# Reading a nanobody interface on a CheY-like receiver domain

A valine on a target helix sat at the heart of this site, with the binder touching both its side chain and its backbone. Our target was a CheY-like response regulator receiver domain protein from Campylobacterales, and our binder a nanobody. However plausible they seem, the structures and binding effects here were all predicted, never measured.

The target: MKILIVDDSKIARMGVIKSLKVVQPDAELIQATNGLEAVEFYEKENPDVVFLDLTMPVMDGYEALKRIREIDKEAQVIVVSADIQSEAKLRVLVAGAKNMYPKPINVDIMVQIFEQDLLL

The starting nanobody: EVQLVESGGGLVQPGGSLRLSCAASGFKISDYWMHWVRQAPGKGLEWIGRIEDNGRIDYAPSLKSLVTISRDNSKNTLYLQMNSLRAEDTATYYCVRYVPRGDESDNLHWGQGTTVTVSS

The two are predicted to dock like this:
């Protein structure tokens, strides 16, 4: 299993990676620091799952989500964001995300994602 | 002129079933992503699911065992079948067209809504 983790914050990426290593210890993890890198790495690596932050330099997560879904109609994107407003959640779901969760991601949330949201 | 008109709402007993319709005009529903969204009294908007132009369907994980989205392209009509209705399903239900333009402010077209009340 190949997983792309996208966030401009190294601390935020390490938090997601920590939870992933508990839940998916054998997964290959790929890191991106902005939306443009996320799109490029998606095309190159064809990951099974993307964890995507919304607020990033160069290209934000909304635009990255749109482009990834244009590249791959089967793309499975989980949005991870500090923004907990219901309008933000609706916005990513209408654009094709599987779900959205607030930062930080802990092990319990990561279990829920793999059991309920993803098609594996 | 683009129009979305929902119908089929009303009073239903707990455990009952209901099918909502969304009649579209001014465009072909098969050319766009179409969504169902609901709003319970005093609550925020809740995404139910989407049918894409290619016929792919995704649901909110909490609802996917309870709802079915379908469309009839010959009638230009989107449907939401709801089963095992509960009091918490009381809401106004909206049909929404997603048009992914470069200007994000204008990408959703909403119907007027149809109200479902689940009460014994």
């Amino acid at each position: 299993m190949k997983i792309l983790i996208v966030d401009d914050s190294k601390i935020a990426r390490m938090g997601v990676i920590k939870s992933l290593k508990v839940v998916q210890p054998d997964a290959e993890l790929i890191q991106a620091t902005n939306g443009l890198e996320a799109v490029e790495f998606y095309e190159k690596e064809n990951p099974d799952v993307v964890f995507l932050d919304l607020t990033m330099p160069v290209m934000d997560g909304y635009e990255a989500l749109k482009r990834i879904r244009e590249i791959d109609k089967e793309a499975q994107v989980i949005v991870v964001s500090a923004d907990i407003q219901s309008e933000a959640k609706l916005r990513v779901l209408v654009a094709g995300a599987k779900n959205m969760y607030p930062k930080p991601i802990n092990v319990d949330i990561m279990v829920q994602i793999f059991e309920q949201d993803l098609l594996l | 002129e683009v129009q979305l008109v929902e119908s089929g709402g009303g009073l239903v007993q707990p455990g009952g079933s209901l099918r909502l319709s969304c009649a579209a005009s001014g465009f072909k529903i098969s050319d766009y992503w179409m969504h169902w969204v609901r709003q319970a009294p005093g609550k925020g908007l809740e995404w139910i699911g989407r049918i894409e132009d290619n016929g792919r369907i995704d649901y909110a994980p909490s609802l996917k065992s309870l709802v079915t989205i379908s469309r009839d392209n010959s009638k230009n009509t989107l449907y939401l079948q709801m089963n095992s209705l509960r009091a918490e399903d009381t809401a106004t239900y909206y049909c929404v067209r997603y048009v992914p333009r470069g200007d994000e402010s204008d990408n959703l077209h909403w119907g007027q809504g149809t109200t479902v009340t689940v009460s014994s």

We number each chain sequentially, without an antibody scheme. That valine, Val94, met the binder's His35, Tyr98 and Leu108. The binder's framework covered target Leu90 and Leu93, while its CDR2 loop faced target Arg69, Glu74 and Lys98. Each edit was made to the best binder so far, which we call the parent.

## Glutamate 104 to leucine

The predicted verdict on glutamate 104 to leucine was essentially unchanged binding. This CDR3 glutamate had no steady target contact, and leucine only grazed target Arg91. The parent stayed.

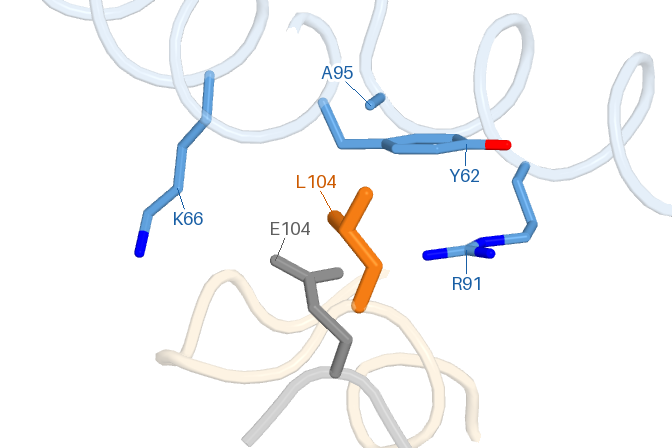
Glutamate 104 (gray) to leucine (orange), with target Tyr62, Lys66, Arg91 and Ala95 in blue. These views use one predicted model apiece and draw its polar contacts as dashes; some don't hold up in repeat predictions, and the text doesn't count them.

## Arginine 101 to tyrosine

Arginine 101 to tyrosine yielded a design predicted to grip far less firmly than the parent. The CDR3 arginine had only brushed target Lys66, yet with tyrosine the binder could not be placed reliably. So light a contact did not explain the loss.

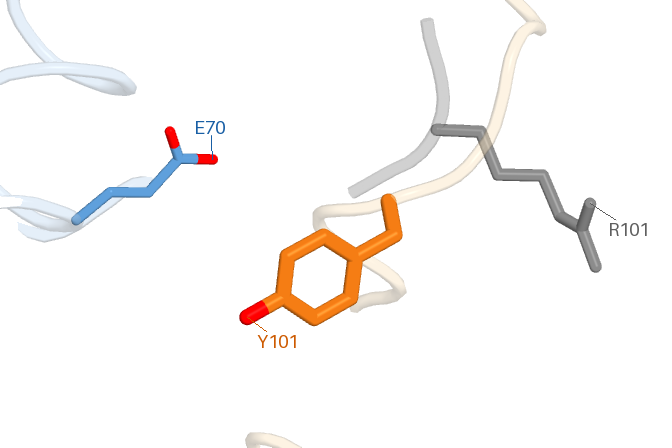
Arginine 101 to tyrosine, laid onto the parent's pose, with target Glu70.

## Leucine 108 to tyrosine

Modeling suggested that changing leucine 108 to tyrosine cost much of the affinity. The CDR3 leucine had rested against target Val94, and the variant found no convincing pose. Perhaps this hydrophobic spot had no room for a larger, polar-tipped ring.

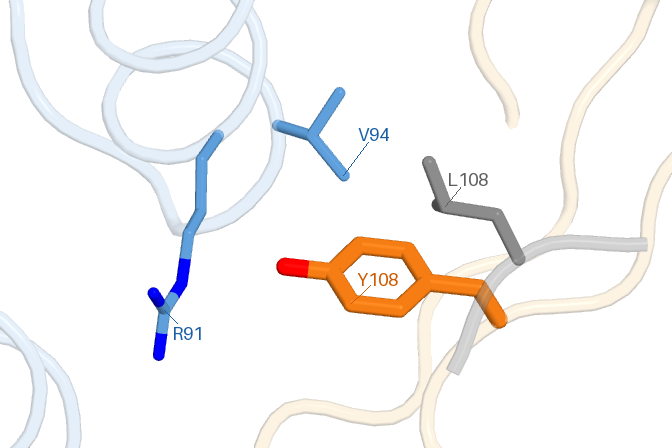
Leucine 108 to tyrosine, with target Arg91 and Val94.

## Aspartate 103 to proline

In the aspartate 103 to proline design, the computed hold was stronger, and it became the parent. Neither residue touched the target steadily. Proline restricts the backbone and may have steadied CDR3, though the contacts could not tell us.

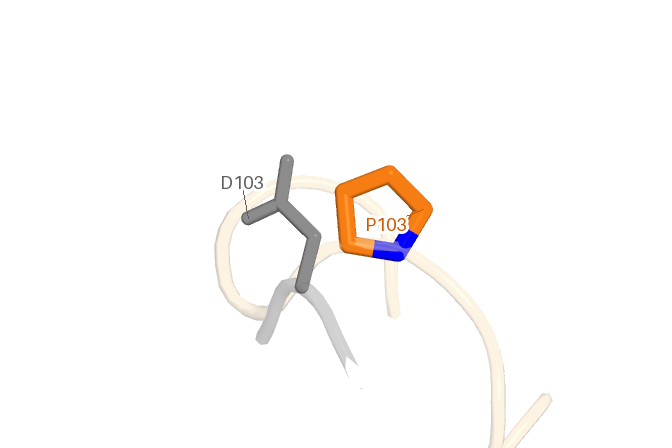
Aspartate 103 to proline, with no target residue near enough to draw.

## Serine 105 to glycine

With serine 105 to glycine in place, the nanobody was predicted to bind better, and this edit was also carried forward. Position 105 had no steady contact before or after, but binder Arg101 gained a salt bridge to target Glu63 while nearing the positive Lys66 and Arg67. Glycine's flexibility plausibly let CDR3 settle against that helix.

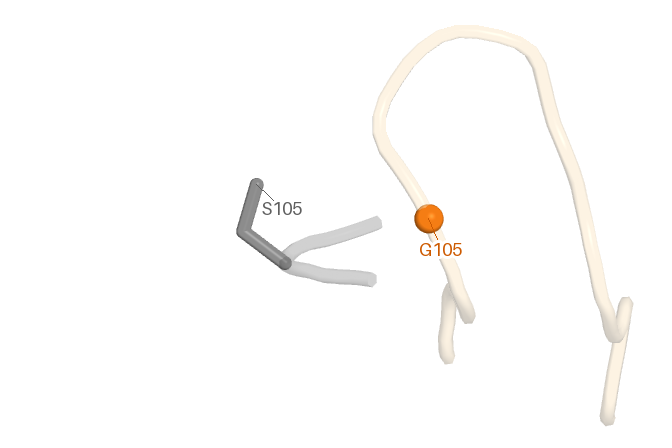
Serine 105 to glycine, with the old binder laid onto the new pose.

## Aspartate 58 to glycine

The computed verdict on aspartate 58 to glycine was greatly reduced binding. This CDR2 aspartate had formed a salt bridge with target Lys98. Glycine offered the lysine nothing, so the missing charge pair was a likely cause.

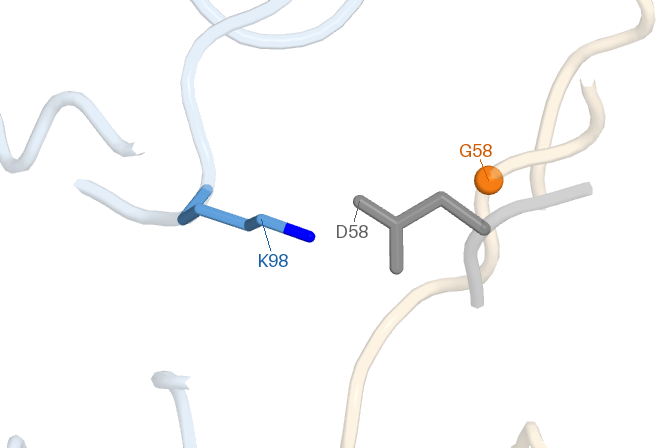
Aspartate 58 to glycine, with target Lys98.

## Tyrosine 98 to phenylalanine

Tyrosine 98 to phenylalanine gave a far weaker modeled grip than the parent's. Both rings, at the base of CDR3, lay against target Val94 and Ala95, and binder Arg101 moved away from target Lys66. The hydroxyl apparently mattered, although the contacts did not show why.

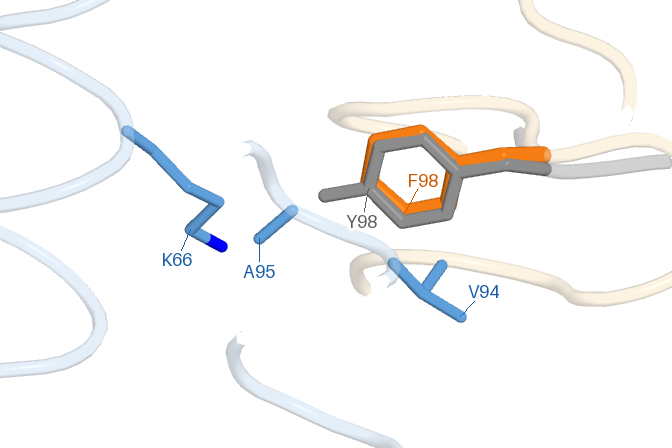
Tyrosine 98 to phenylalanine, with target Lys66, Val94 and Ala95.

## Aspartate 58 to serine

Modeling suggested that, on changing aspartate 58 to serine, affinity fell sharply. The salt bridge to target Lys98 dwindled to a glancing touch, and binder Arg101 again left target Lys66. A short, neutral hydroxyl seemed a poor substitute for a carboxylate.

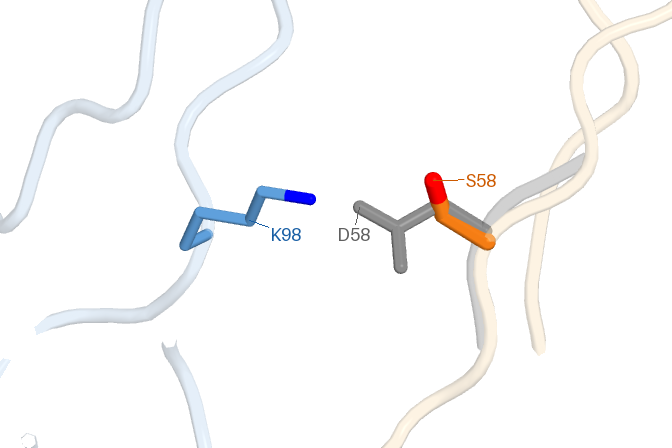
Aspartate 58 to serine, with target Lys98.

## Aspartate 58 to tryptophan

In the aspartate 58 to tryptophan design, the predicted hold was far weaker, and no trustworthy pose emerged. Tryptophan removed the charge that had paired with target Lys98, and its bulk may have added crowding.

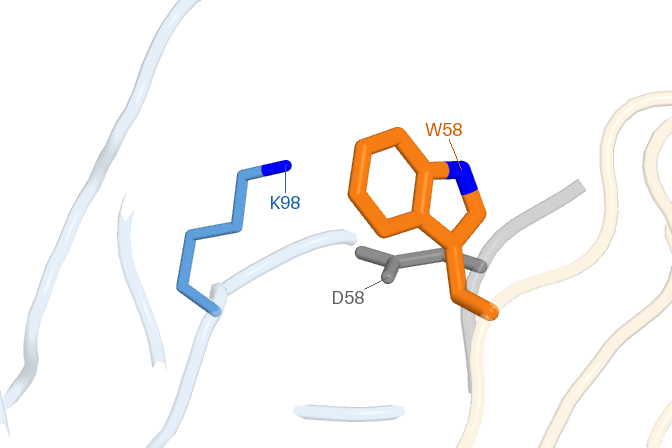
Aspartate 58 to tryptophan, with target Lys98.

## Arginine 56 to tyrosine

With arginine 56 to tyrosine in place, the expected binding was about the same, so the parent stayed. The CDR2 arginine had leaned on target Glu74 and formed a salt bridge with it, while sitting near the like-charged Arg69. Tyrosine instead hydrogen-bonded to target Lys98. The new bond and reduced repulsion may have offset the lost bridge.

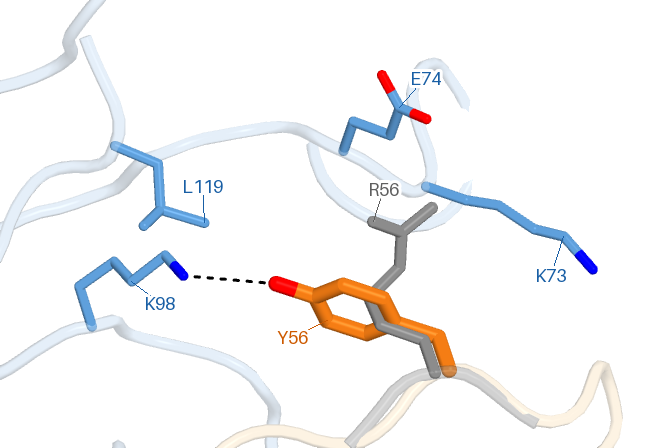
Arginine 56 to tyrosine, with target Lys73, Glu74, Lys98 and Leu119.

## Arginine 50 to serine

The modeled verdict on arginine 50 to serine was much poorer binding. Although close to target Arg69, this CDR2 arginine had hydrogen-bonded to the target backbone at Leu93 and lain against Gly96. Serine left the pose uncertain, suggesting that those contacts outweighed any repulsion.

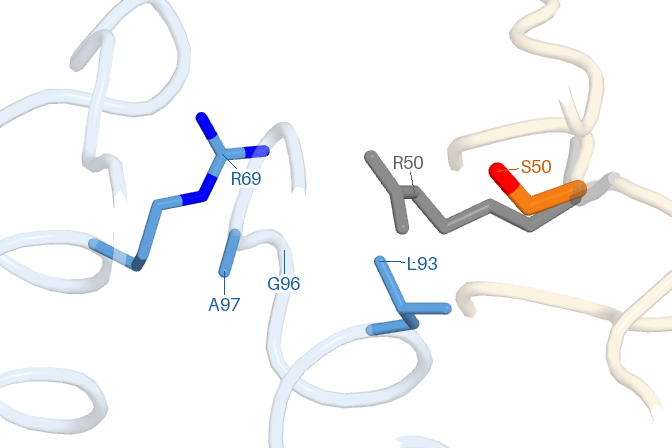
Arginine 50 to serine, with target Arg69, Leu93, Gly96 and Ala97.

## Tyrosine 98 to aspartate

Tyrosine 98 to aspartate produced a design expected to grip far less firmly, with no dependable pose. A small, charged group probably made poor cover for target Val94 and Ala95. Since phenylalanine had also fared badly, the position seemed to need ring and hydroxyl together.

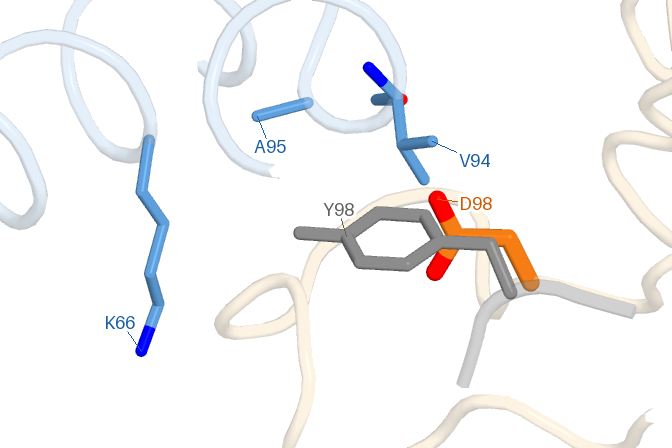
Tyrosine 98 to aspartate, with target Lys66, Val94 and Ala95.

## Aspartate 58 to glutamate

Modeling indicated that aspartate 58 to glutamate brought a large loss of affinity. Yet the salt bridge to target Lys98 survived, while binder Arg101 drew away from target Lys66. Charge alone was evidently insufficient. The extra methylene may have strained the fit, but the contacts left that open.

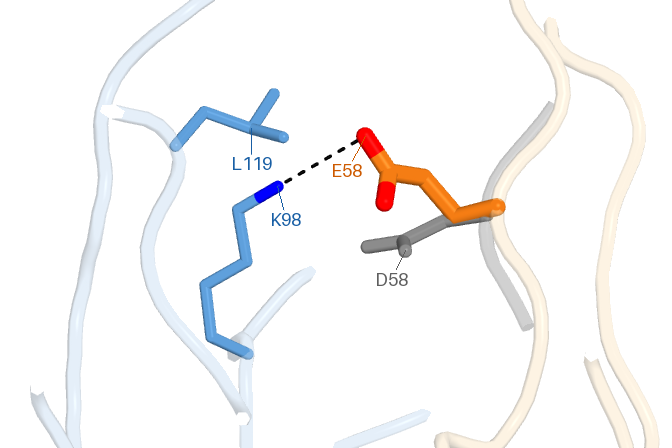
Aspartate 58 to glutamate, with target Lys98 and Leu119.

## Aspartate 58 to glutamine

In the aspartate 58 to glutamine design, the computed hold was much weaker. A hydrogen bond replaced the salt bridge to target Lys98, and binder Arg101 lost its bridge to target Glu63 and its proximity to Lys66 and Arg67. Together, the edits at position 58 suggested a need for both aspartate's charge and its short reach.

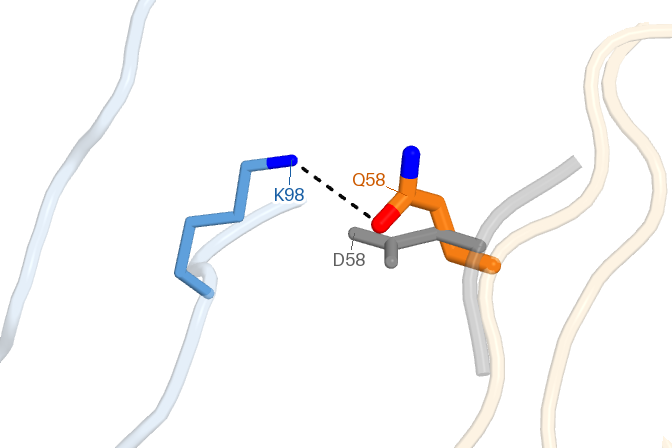
Aspartate 58 to glutamine, with target Lys98.

## Arginine 56 to glutamate

With arginine 56 to glutamate in place, the nanobody was predicted to bind worse. The salt bridge to target Glu74 gave way to neighboring negative charges. Neutral tyrosine had been tolerated, so the likely trouble was repulsion with no compensating bond.

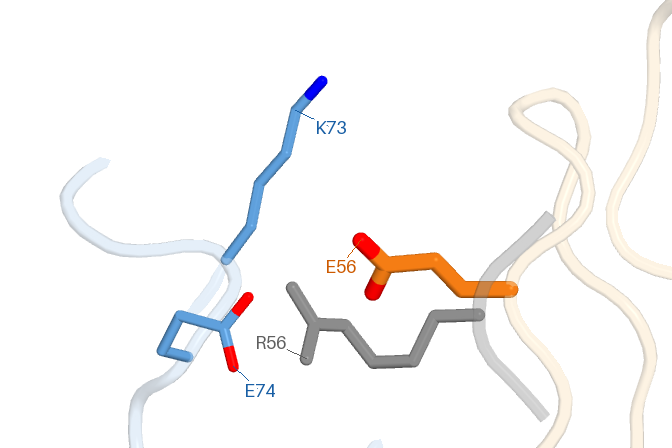
Arginine 56 to glutamate, with target Lys73 and Glu74.

## Arginine 101 to aspartate

The predicted verdict on arginine 101 to aspartate was severely reduced binding. In this parent, the arginine bridged target Glu63 and Glu70, despite the nearby Lys66 and Arg67. Aspartate gave no reliable pose, plausibly because it was short and carried the same charge as those glutamates.

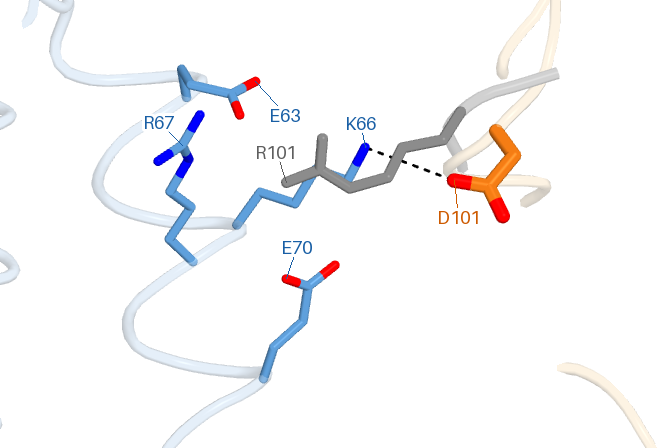
Arginine 101 to aspartate, with target Glu63, Lys66, Arg67 and Glu70.

## Arginine 50 to tyrosine

Arginine 50 to tyrosine yielded a far looser computed grip than the parent's, and the binder could not be confidently positioned. Like serine, the large ring presumably failed to reproduce arginine's hydrogen bond to the target's Leu93 backbone and its fit against Gly96.

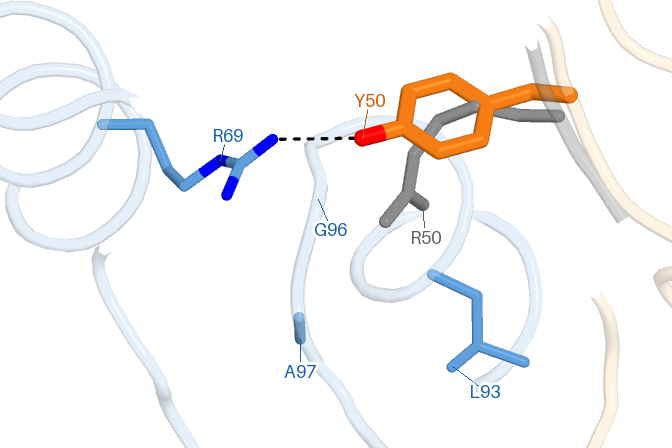
Arginine 50 to tyrosine, with target Arg69, Leu93, Gly96 and Ala97.

## Asparagine 107 to lysine

Modeling suggested that, on changing asparagine 107 to lysine, the binder gained affinity, and this design became the parent. Neither side chain held a steady target contact, leaving the gain unexplained. An effect on CDR3's shape or charge balance was one possibility.

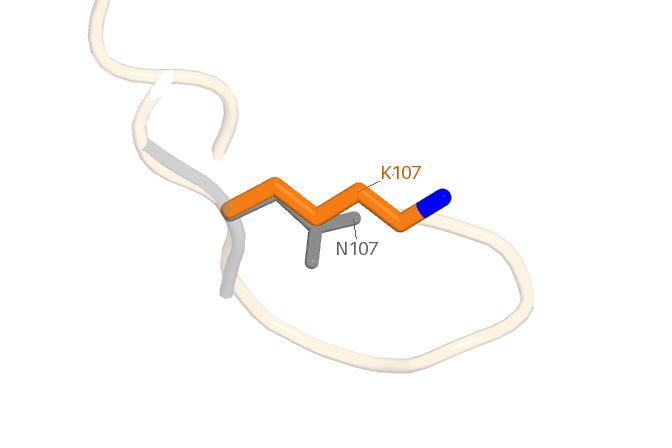
Asparagine 107 to lysine, with no target residue near enough to draw.

## Arginine 101 to lysine

In the arginine 101 to lysine design, the predicted hold was far weaker. Arginine had paired with target Glu63 and Glu70, whereas lysine scarcely reached Glu70. With tyrosine and aspartate also disfavored, arginine's long reach and broad guanidinium group seemed to matter beyond its charge.

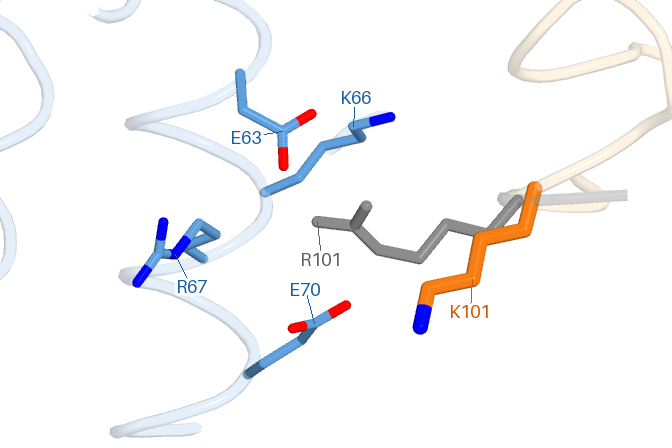
Arginine 101 to lysine, with target Glu63, Lys66, Arg67 and Glu70.

## Proline 103, glycine 105 and lysine 107 together

The best design overall combined aspartate 103 to proline, serine 105 to glycine and asparagine 107 to lysine.

Its sequence: EVQLVESGGGLVQPGGSLRLSCAASGFKISDYWMHWVRQAPGKGLEWIGRIEDNGRIDYAPSLKSLVTISRDNSKNTLYLQMNSLRAEDTATYYCVRYVPRGPEGDKLHWGQGTTVTVSS

Its predicted binding was far better than the start's, and its interface was modeled with confidence. None of the edited residues touched the target steadily, so they probably acted through their neighbors: binder Arg101 now bridged target Glu63 and Glu70, and binder Asp106 paired with target Lys66.

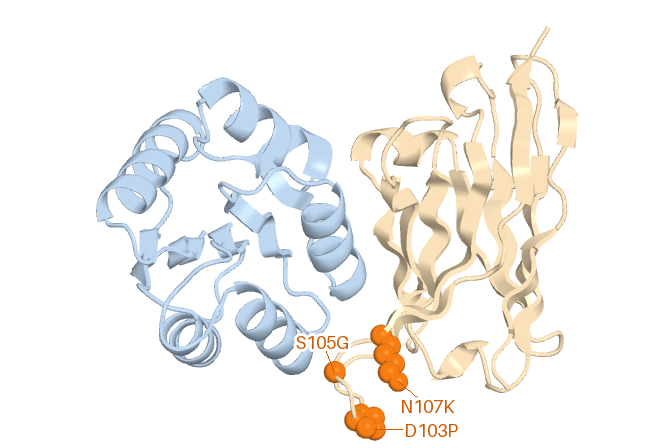
The final complex, with the target pale blue, the binder pale orange and the edited side chains as orange spheres.

## What this target wanted

The predictions favored hydrophobic cover for target Leu90, Leu93, Val94 and Ala95. Binder Trp33, His35, Val37, Leu45, Trp47 and Trp110 contributed to it but were never varied. Beside them, tyrosine was preferred at position 98 and leucine at 108.

Around that patch, the predictions favored binder Arg50 for the target backbone at Leu93 and Gly96, binder Asp58 for target Lys98, and binder Arg101 for target Glu63 and Glu70. Binder Glu52, also untested, paired with target Arg69. Position 56 accepted arginine or tyrosine.

They disfavored an acid at binder position 56, a bulky tyrosine at 108, and even conservative swaps at 58, 98 and 101. The predicted gains came from keeping the contact residues and changing the CDR3 positions around them.